# Design review: a nanobody against phosphoribosyl-ATP pyrophosphohydrolase

The target was phosphoribosyl-ATP pyrophosphohydrolase from an alphaproteobacterium, possibly one domain of it. The binder was a nanobody whose three loops (CDR1, CDR2 and CDR3) met a site rich in acidic side chains, with a few basic and greasy ones between them. The chemical problem was to answer those charges without burying any unpaired, while still filling the small nonpolar patches.

Every structure and every binding outcome below was computed, not measured.

Target sequence: MNNDTANVTLASLSDKIVRVSDIYAERFDIDRDDLWHLAKLAEELGELNAAFLSMSGRGRKRGRSEAEISVAVQSEVADLFAHLLLFAQHLDIDIVRALEKKWFAHFCAKEPNSAICNKENTP

Starting binder sequence: QVQLVESGGGLVQVGGSLRLSCVVSGSKFRPPIMGWYRQAPGKRREMVADIARFGSTIYAGSVKGRFTISRDNAKKTSYLQMNNVKPEDTGVYYCRLNRDKAYWGQGTQVTVSS

A model of the two together, with the target as the first chain:
Amino acid sequence: MNNDTANVTLASLSDKIVRVSDIYAERFDIDRDDLWHLAKLAEELGELNAAFLSMSGRGRKRGRSEAEISVAVQSEVADLFAHLLLFAQHLDIDIVRALEKKWFAHFCAKEPNSAICNKENTP
Amino acid sequence: QVQLVESGGGLVQVGGSLRLSCVVSGSKFRPPIMGWYRQAPGKRREMVADIARFGSTIYAGSVKGRFTISRDNAKKTSYLQMNNVKPEDTGVYYCRLNRDKAYWGQGTQVTVSS
């Protein structure tokens, strides 16, 4: 069932996440337009902030174990990432190409002598 | 506005083959998921197959091994190849696209006769 997560690609995650989102949107009659996607990104970032801050030792209320804190933060990171992938698919954005242009090629054009831009150091 | 145009329906003999096509117009974006549903008289509309942008496919158990879904992302077109058709495959076949929300075609009739 989950016996080969090492072969999971961004493409396969993107397809799976879109399928799950489709099911929920149909079930709850959600129009996932541009504003919905932007609002969900803001909401999920807020949930991540809340999960992290609420776990940082308030002491006045119910405490959580370190394991519970870790699980909650992991869940909110996954939620935020899933919504980024959904929005990218909604706008037909090629994330890999965008990262190549914005991060990797852009950095190496500005820093050609960096070790990570040396072809001998790249696989 | 988004429009879906199905073609390829018609009469086909048991054991025969038929190819359905669906072209999407009115959207500049390639659909994240394209699919086919069908409805026989007196039955609920059921999923037949769908295909996601990067090629992941799902098939209903009743058609697996006999039907193949594919898509041409450049043409915003999905195809349903129906092989070894059976009488129970008779029904109206609807193209479905999903992006912000689901969009449906008008449907194309497939009739399997002996």

Residue numbers run sequentially along each chain and do not follow an antibody numbering scheme. On the target, helices supplied Ala11, Asp15, Val18, Arg19, Asp22, Glu26, Gln89, His90 and Leu91, while loops supplied Asp31, Arg32 and Asp92. In the starting model, CDR1 lay near Val18 and Asp92, CDR2 ran along Asp15 and Arg19, and CDR3 reached Asp22, Glu26 and the loop at Asp31 and Arg32.

Each mutant was built on the running best, the best design up to that point. Substitutions were often made together, so an outcome belongs to the whole set.

## 1. Asn98→Thr with Asp100→Asn

After Asn98→Thr and Asp100→Asn, both in CDR3, the binder was predicted to bind tighter, and it became the running best. Asn98 had hydrogen-bonded to target Asp22 and Arg32; Thr98 kept only the Asp22 bond. Asp100 had sat close to target Asp31, acid against acid. Asn100 hydrogen-bonded to Asp31 instead and still held Arg32. Removing that repulsion probably helped, though the two changes were not separated.

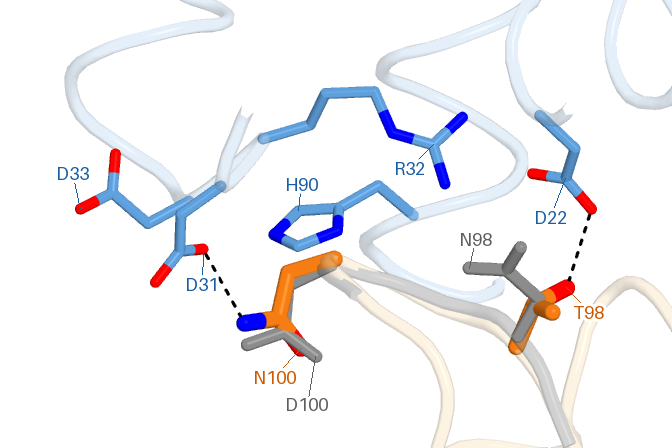
Asn98→Thr and Asp100→Asn beside target residues Asp22, Asp31 and Arg32, with the old side chains gray, the new ones orange and the target's blue. Only one of the repeated predictions is pictured each time, with dashes for its possible hydrogen bonds; the text follows the consensus of the predictions, so the two can differ.

## 2. Ile51→Asp with Ser56→Gly

The variant carrying Ile51→Asp and Ser56→Gly, both in CDR2, was predicted to behave as a badly compromised binder, so the running best stayed. Ile51 had made only slight contact with target Arg19. Ser56 had touched Asp15, and its backbone had hydrogen-bonded to Asp15 and Arg19. The mutant's predicted complex was too uncertain to read new contacts from. One possible cause was the placing of a charged Asp where a greasy side chain had been.

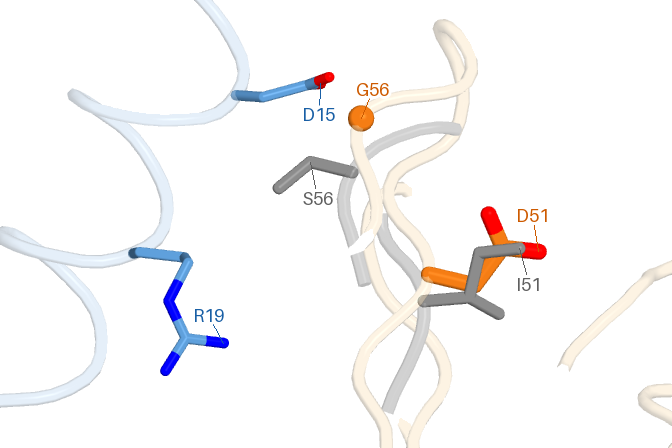
Ile51→Asp and Ser56→Gly beside target residues Asp15 and Arg19.

## 3. Phe29→Leu with Ile51→Thr

Should Phe29→Leu in CDR1 and Ile51→Thr in CDR2 be adopted, the target was expected to be held more weakly, and the pair was not carried forward. Leu29 still lay against target Leu91 and Asp92, as Phe29 had, and Thr51 kept the same slight touch on Arg19. The listed contacts therefore did not explain the loss. Leu does lack the flat aromatic face of Phe, which may have mattered.

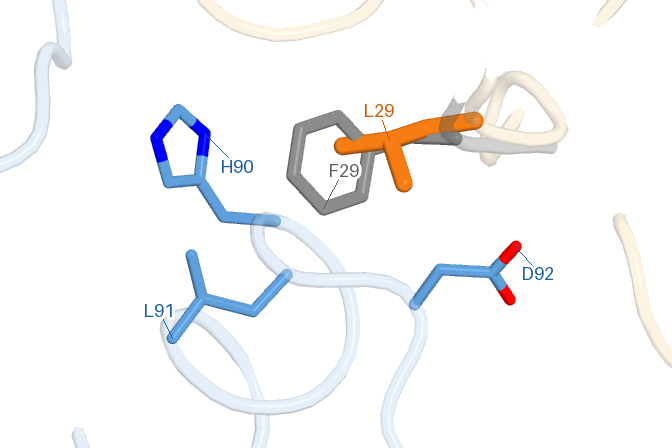
Phe29→Leu beside target residues His90, Leu91 and Asp92.

## 4. Phe29→Tyr, Pro32→Tyr and Lys101→Arg

Against the target, the variant with Phe29→Tyr and Pro32→Tyr in CDR1 and Lys101→Arg in CDR3 was predicted to perform better than the running best, and it took that place. Tyr29 kept the contacts of Phe29 with Leu91 and Asp92. Pro32 had rested on Val18 and Gln89; Tyr32 also covered Arg32 and His90 and hydrogen-bonded to His90. Lys101 had only grazed Asp31 and Arg32, whereas Arg101 formed a salt bridge with Asp31. Larger, polar-tipped side chains probably suited this mixed surface, but the gain belonged to the trio.

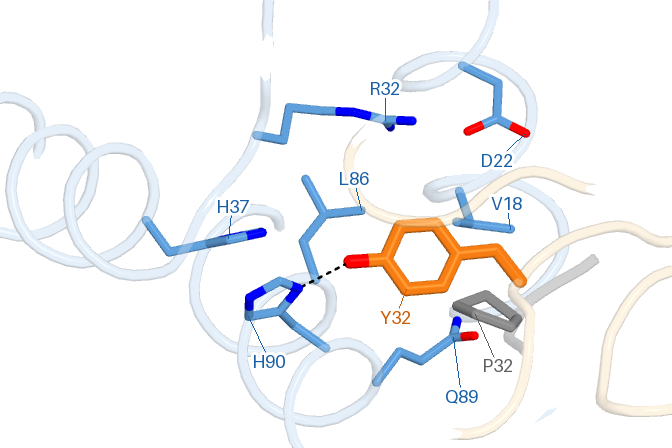
Pro32→Tyr beside target residues Val18, Arg32, Gln89 and His90.

## 5. Ile33→Arg, Arg53→Tyr and Asn100→Glu

For binding to the target, the set Ile33→Arg (CDR1), Arg53→Tyr (CDR2) and Asn100→Glu (CDR3) was predicted to be strongly detrimental, and the running best stood. Ile33 had been set against Val18 and Arg19. Arg53 had paired with Asp92 and hydrogen-bonded to the backbone of Gln89, and Asn100 had bonded to Asp31 and Arg32. No dependable arrangement was predicted for the mutant. Glu100 would probably have restored an acid beside Asp31, and Tyr53 could not replace the positive charge facing Asp92.

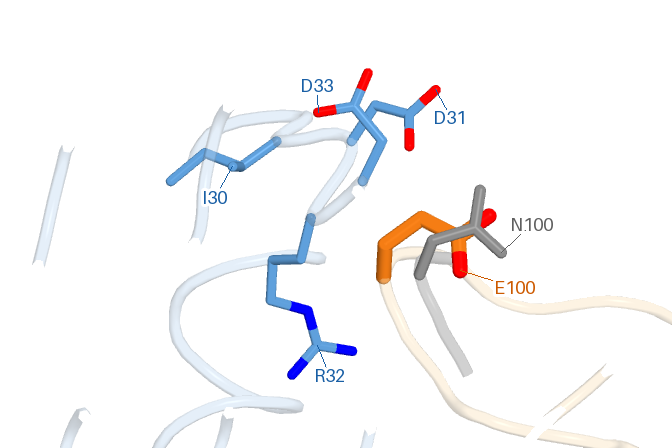
Asn100→Glu, laid onto the earlier design's pose, beside target residues Asp31, Arg32 and Asp33.

## 6. Arg96→Gln with Arg99→Asp

Entry: Arg96→Gln and Arg99→Asp, both in CDR3, predicted as a severe regression from the running best and not kept. Arg96 had formed a salt bridge with target Glu26; Gln96 made no lasting contact. Arg99 had hydrogen-bonded to His90, both side chain and backbone, and rested against it. Asp99 kept only its own backbone's bond to Arg32. Tyr32 gained a hydrogen bond to His37, yet this did not make up the deficit. Losing two positive charges near an acidic surface was the likely reason.

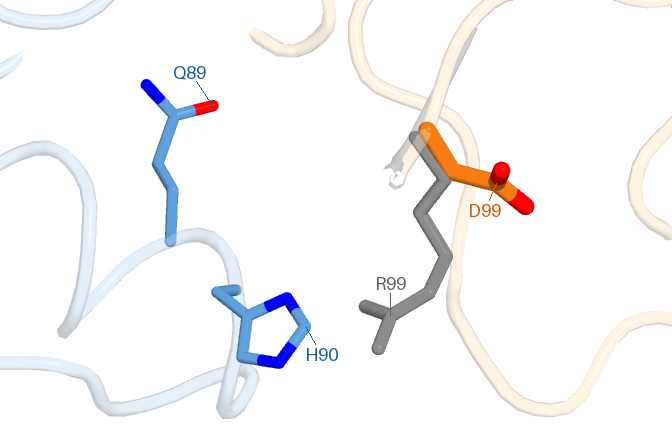
Arg99→Asp beside target residues Gln89 and His90.

## 7. Phe54→His with Arg101→Leu

After Phe54→His in CDR2 and Arg101→Leu in CDR3, the binder was predicted to bind about as before, so the running best was left unchanged. Phe54 had covered Ala11, Ser14, Asp15 and Gln89. His54 touched only Ala11 and Asp15 but added a hydrogen bond to Asp15. Leu101 lost the salt bridge with Asp31 while still resting against it. The new polar bond may have offset some of the lost contact, though the pair cannot show which change did what.

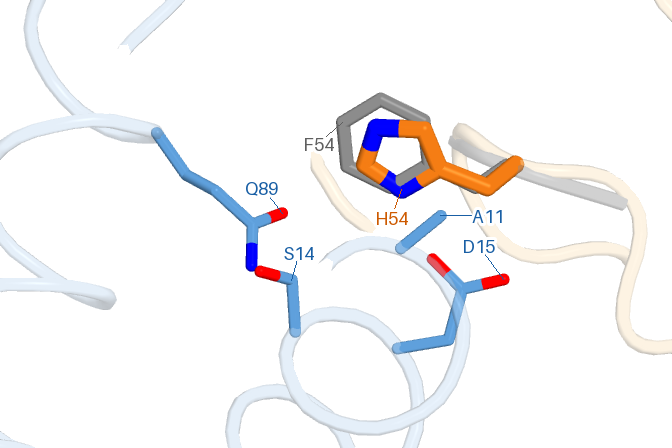
Phe54→His beside target residues Ala11, Ser14, Asp15 and Gln89.

## 8. Asn100→Arg with Arg101→Asp

The variant with Asn100→Arg and Arg101→Asp, neighbors in CDR3, was predicted to behave as a far poorer binder, and it was dropped. Arg100 took up a salt bridge with target Asp31, but the bonds of Asn100 to Arg32 disappeared. Asp101 held nothing steadily where Arg101 had paired with Asp31. Moving the positive charge one position along evidently did not preserve the interface; an acid at 101, near Asp31, was probably unwelcome.

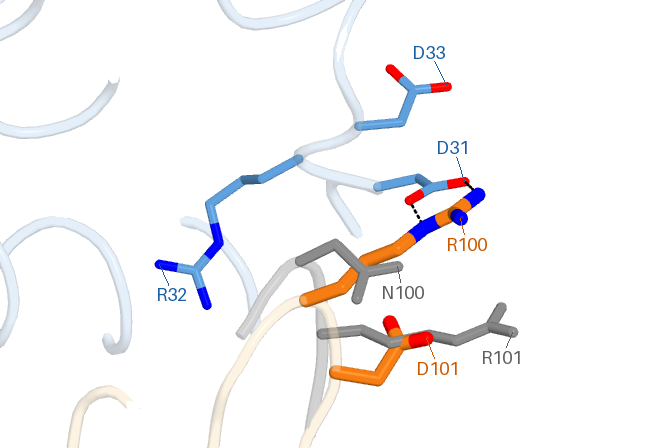
Asn100→Arg and Arg101→Asp beside target residues Asp31, Arg32 and Asp33.

## 9. Tyr29→Phe with Tyr32→Leu

Should Tyr29→Phe and Tyr32→Leu, both in CDR1, be adopted, the target was predicted to be held more weakly, and the running best remained. Phe29 made no steady contact, where Tyr29 had lain against Leu91 and Asp92. Leu32 kept Val18 and Gln89 but gave up Arg32 and His90, including the hydrogen bond to His90. A purely greasy side chain probably could not serve the polar part of this surface.

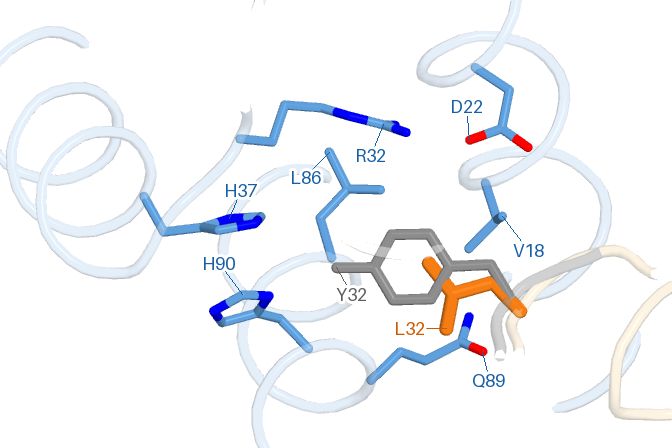
Tyr32→Leu beside target residues Val18, Arg32, Gln89 and His90.

## 10. Ile33→Tyr with Phe54→Trp

Against the target, the variant with Ile33→Tyr in CDR1 and Phe54→Trp in CDR2 was predicted to perform far worse than the running best, which was kept. Ile33 had rested on Val18 and Arg19, and Phe54 on Ala11, Ser14, Asp15 and Gln89. The predicted complex gave no reliable new contacts. Both replacements were larger, so crowding was a plausible cause, at either position or both.

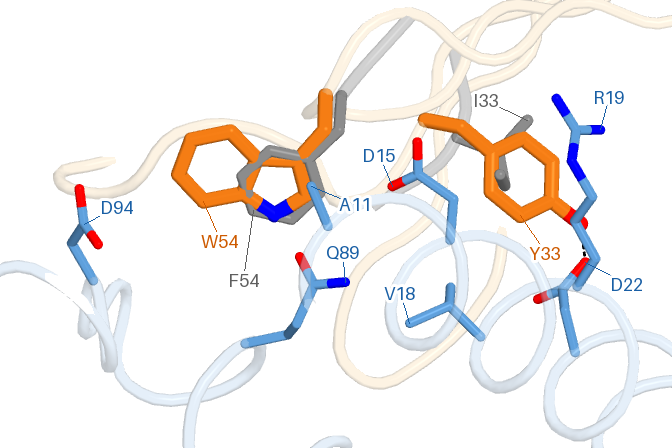
Ile33→Tyr and Phe54→Trp beside target residues Ala11, Asp15, Val18, Arg19 and Gln89.

## 11. Arg53→Tyr, Ser56→Gln and Asn100→His

For binding to the target, the set Arg53→Tyr and Ser56→Gln in CDR2 with Asn100→His in CDR3 was predicted to be heavily detrimental, and nothing was carried forward. Arg53 had paired with Asp92, Ser56 had bonded to Asp15 and Arg19, and Asn100 had joined Asp31 and Arg32. The mutant's interface could not be placed with confidence. Losing the positive charge opposite Asp92 probably contributed.

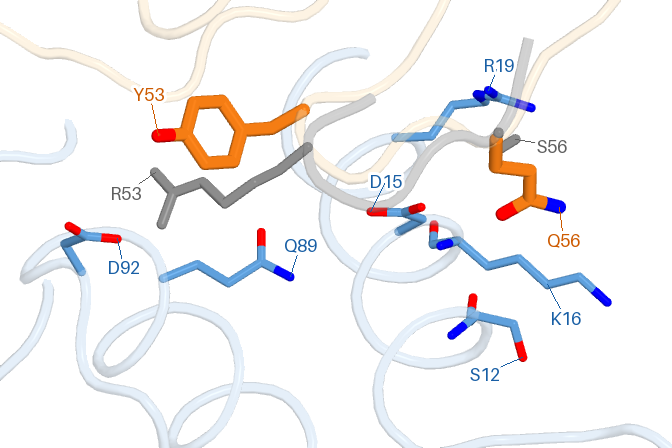
Arg53→Tyr and Ser56→Gln beside target residues Asp15, Arg19, Gln89 and Asp92.

## 12. Arg53→Ser, Gly55→Gln and Ser56→Arg

Entry: Arg53→Ser, Gly55→Gln and Ser56→Arg, all in CDR2, predicted as a large regression from the running best, which stayed in place. Ser53 kept a hydrogen bond to Gln89 but not the salt bridge with Asp92. Gln55 only brushed Asp15, to which the backbone of Gly55 had bonded. Arg56 kept backbone bonds to Asp15 and Arg19, but its charge lay near target Lys16. Charge lost at 53 and misplaced at 56 was the likely trouble.

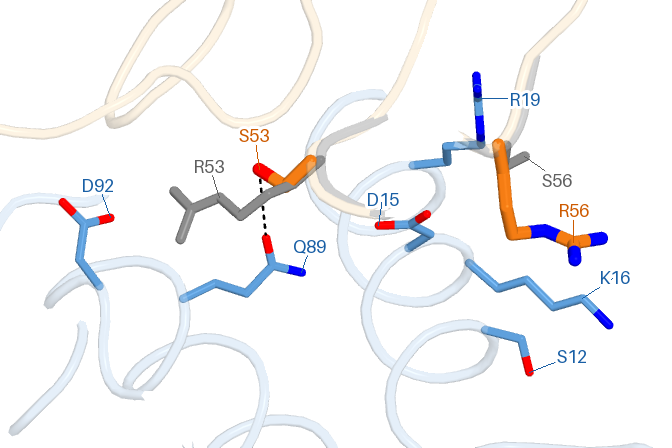
Arg53→Ser and Ser56→Arg beside target residues Asp15, Lys16, Arg19, Gln89 and Asp92.

## 13. Thr98→Lys with Arg101→Asn

After Thr98→Lys and Arg101→Asn, both in CDR3, the binder was predicted to bind much more loosely, and the running best held. Lys98 gained a salt bridge with Asp22 but also came close to target Arg32, another positive charge. Asn101 made no steady contact, so the Arg101 pairing with Asp31 was gone. One new salt bridge apparently did not pay for the repulsion and the lost pair.

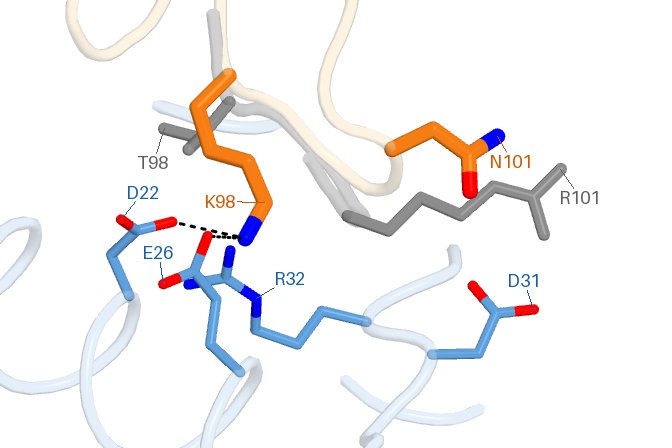
Thr98→Lys and Arg101→Asn beside target residues Asp22, Glu26, Asp31 and Arg32.

## 14. Phe54→Leu with Thr98→Ser

The variant with Phe54→Leu in CDR2 and Thr98→Ser in CDR3 was predicted to behave as a far weaker binder and was not kept. Leu54 held Ala11 and Asp15 but lost Ser14 and Gln89. Ser98 kept the hydrogen bond to Asp22 without the closer packing of Thr98. These losses looked modest beside the size of the drop, and Arg96 even gained a salt bridge with Asp22. Loss of the aromatic ring at 54 may have been part of the cause.

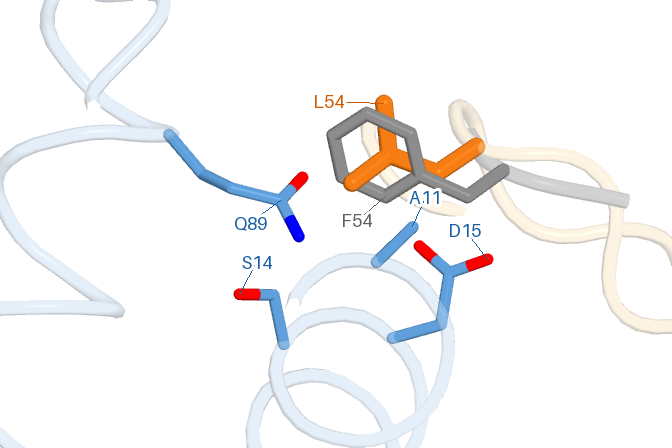
Phe54→Leu beside target residues Ala11, Ser14, Asp15 and Gln89.

## 15. Tyr32→Leu, Arg53→Lys and Arg96→Ser

Should Tyr32→Leu (CDR1), Arg53→Lys (CDR2) and Arg96→Ser (CDR3) be adopted, the target was predicted to be held far more weakly, and the running best stayed. Leu32 again lost Arg32 and His90. Lys53 kept both the salt bridge with Asp92 and the hydrogen bond to the backbone of Gln89, though not the packing on Gln89. Ser96 left Glu26 without its partner. The lost charge at 96 and lost polar ring at 32 were the likelier causes.

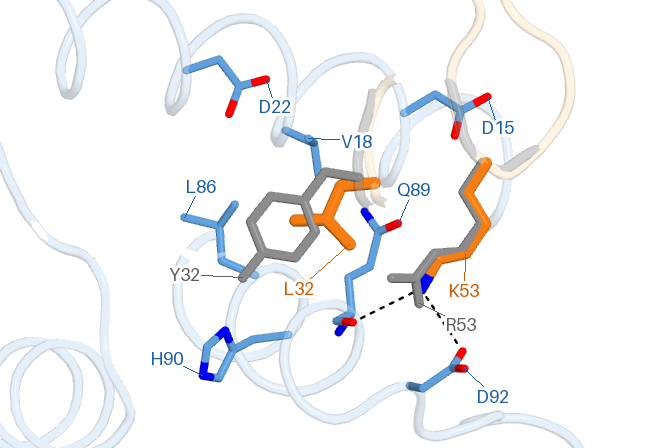
Tyr32→Leu and Arg53→Lys beside target residues Val18, Gln89, His90 and Asp92.

## 16. Arg30→Gly with Phe54→Tyr

Against the target, the variant with Arg30→Gly in CDR1 and Phe54→Tyr in CDR2 was predicted to perform better than the running best, and it replaced it. Gly30 kept the backbone hydrogen bond to Asp92 but lost the side chain's packing there. Tyr54 preserved every listed contact of Phe54, with Ala11, Ser14, Asp15 and Gln89. Tyr32 also gained a hydrogen bond to His37. A polar-tipped ring at 54 may have suited this mixed surface, but the pair was not split.

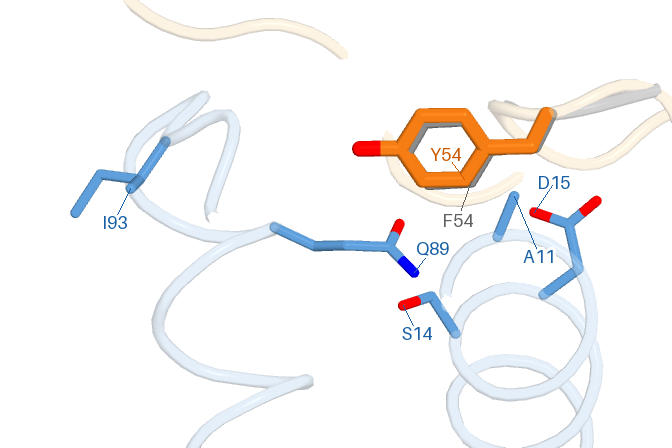
Phe54→Tyr beside target residues Ala11, Ser14, Asp15 and Gln89.

## The design at the end of the series

The last mutant was the overall best, predicted to bind far better than the starting design. It carried Phe29→Tyr, Arg30→Gly, Pro32→Tyr, Phe54→Tyr, Asn98→Thr, Asp100→Asn and Lys101→Arg.

Final binder sequence: QVQLVESGGGLVQVGGSLRLSCVVSGSKYGPYIMGWYRQAPGKRREMVADIARYGSTIYAGSVKGRFTISRDNAKKTSYLQMNNVKPEDTGVYYCRLTRNRAYWGQGTQVTVSS

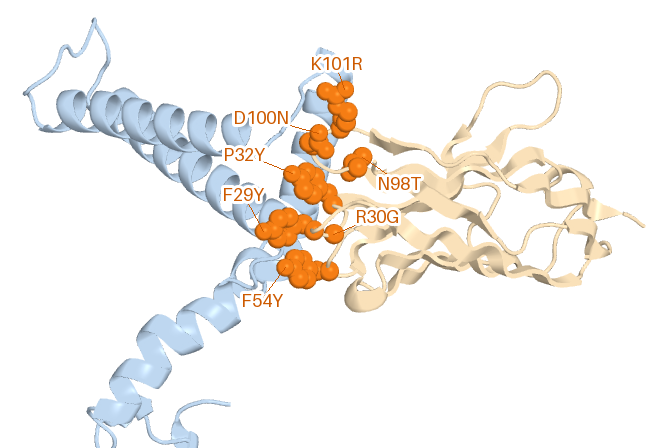
The whole final complex, with the target pale blue, the binder pale orange and the side chains that differ from the start shown as orange spheres.

## What this target wants from a binder

The predictions favored positive charge opposite the target's acids. Arg96 faced Glu26 and Arg53 faced Asp92, and every set that replaced either one fared far worse, even where Lys53 kept the charge. Arg99, which held His90, was replaced only once, alongside Arg96, with the same result. Arg101 suited Asp31, but Leu101 came out about even alongside His54, so that charge looked helpful rather than indispensable.

Aromatic side chains with a polar edge were favored in CDR1 and CDR2. Tyr32 met Val18, His37 and His90, and both sets with Leu32 lost ground. Tyr29 lay along Leu91 and Asp92. At 54, Tyr, Phe and His all appeared in competitive designs, while the sets with Leu or Trp did not.

Small or uncharged polar residues were favored where the fit was close: Gly55 and Ser56 along Asp15 and Arg19, Thr98 at Asp22, and Asn100 between Asp31 and Arg32. Ile33 was best left as a mid-sized greasy residue against Val18 and Arg19, since the sets with Arg or Tyr there failed badly in prediction.

The main things to avoid were acids near Asp31, added positive charge near Lys16 or Arg32, and bulk at Ile33. Because no substitution was tested alone, these preferences remain inferences, and single changes at 32, 54 and 101 would be the most informative next models.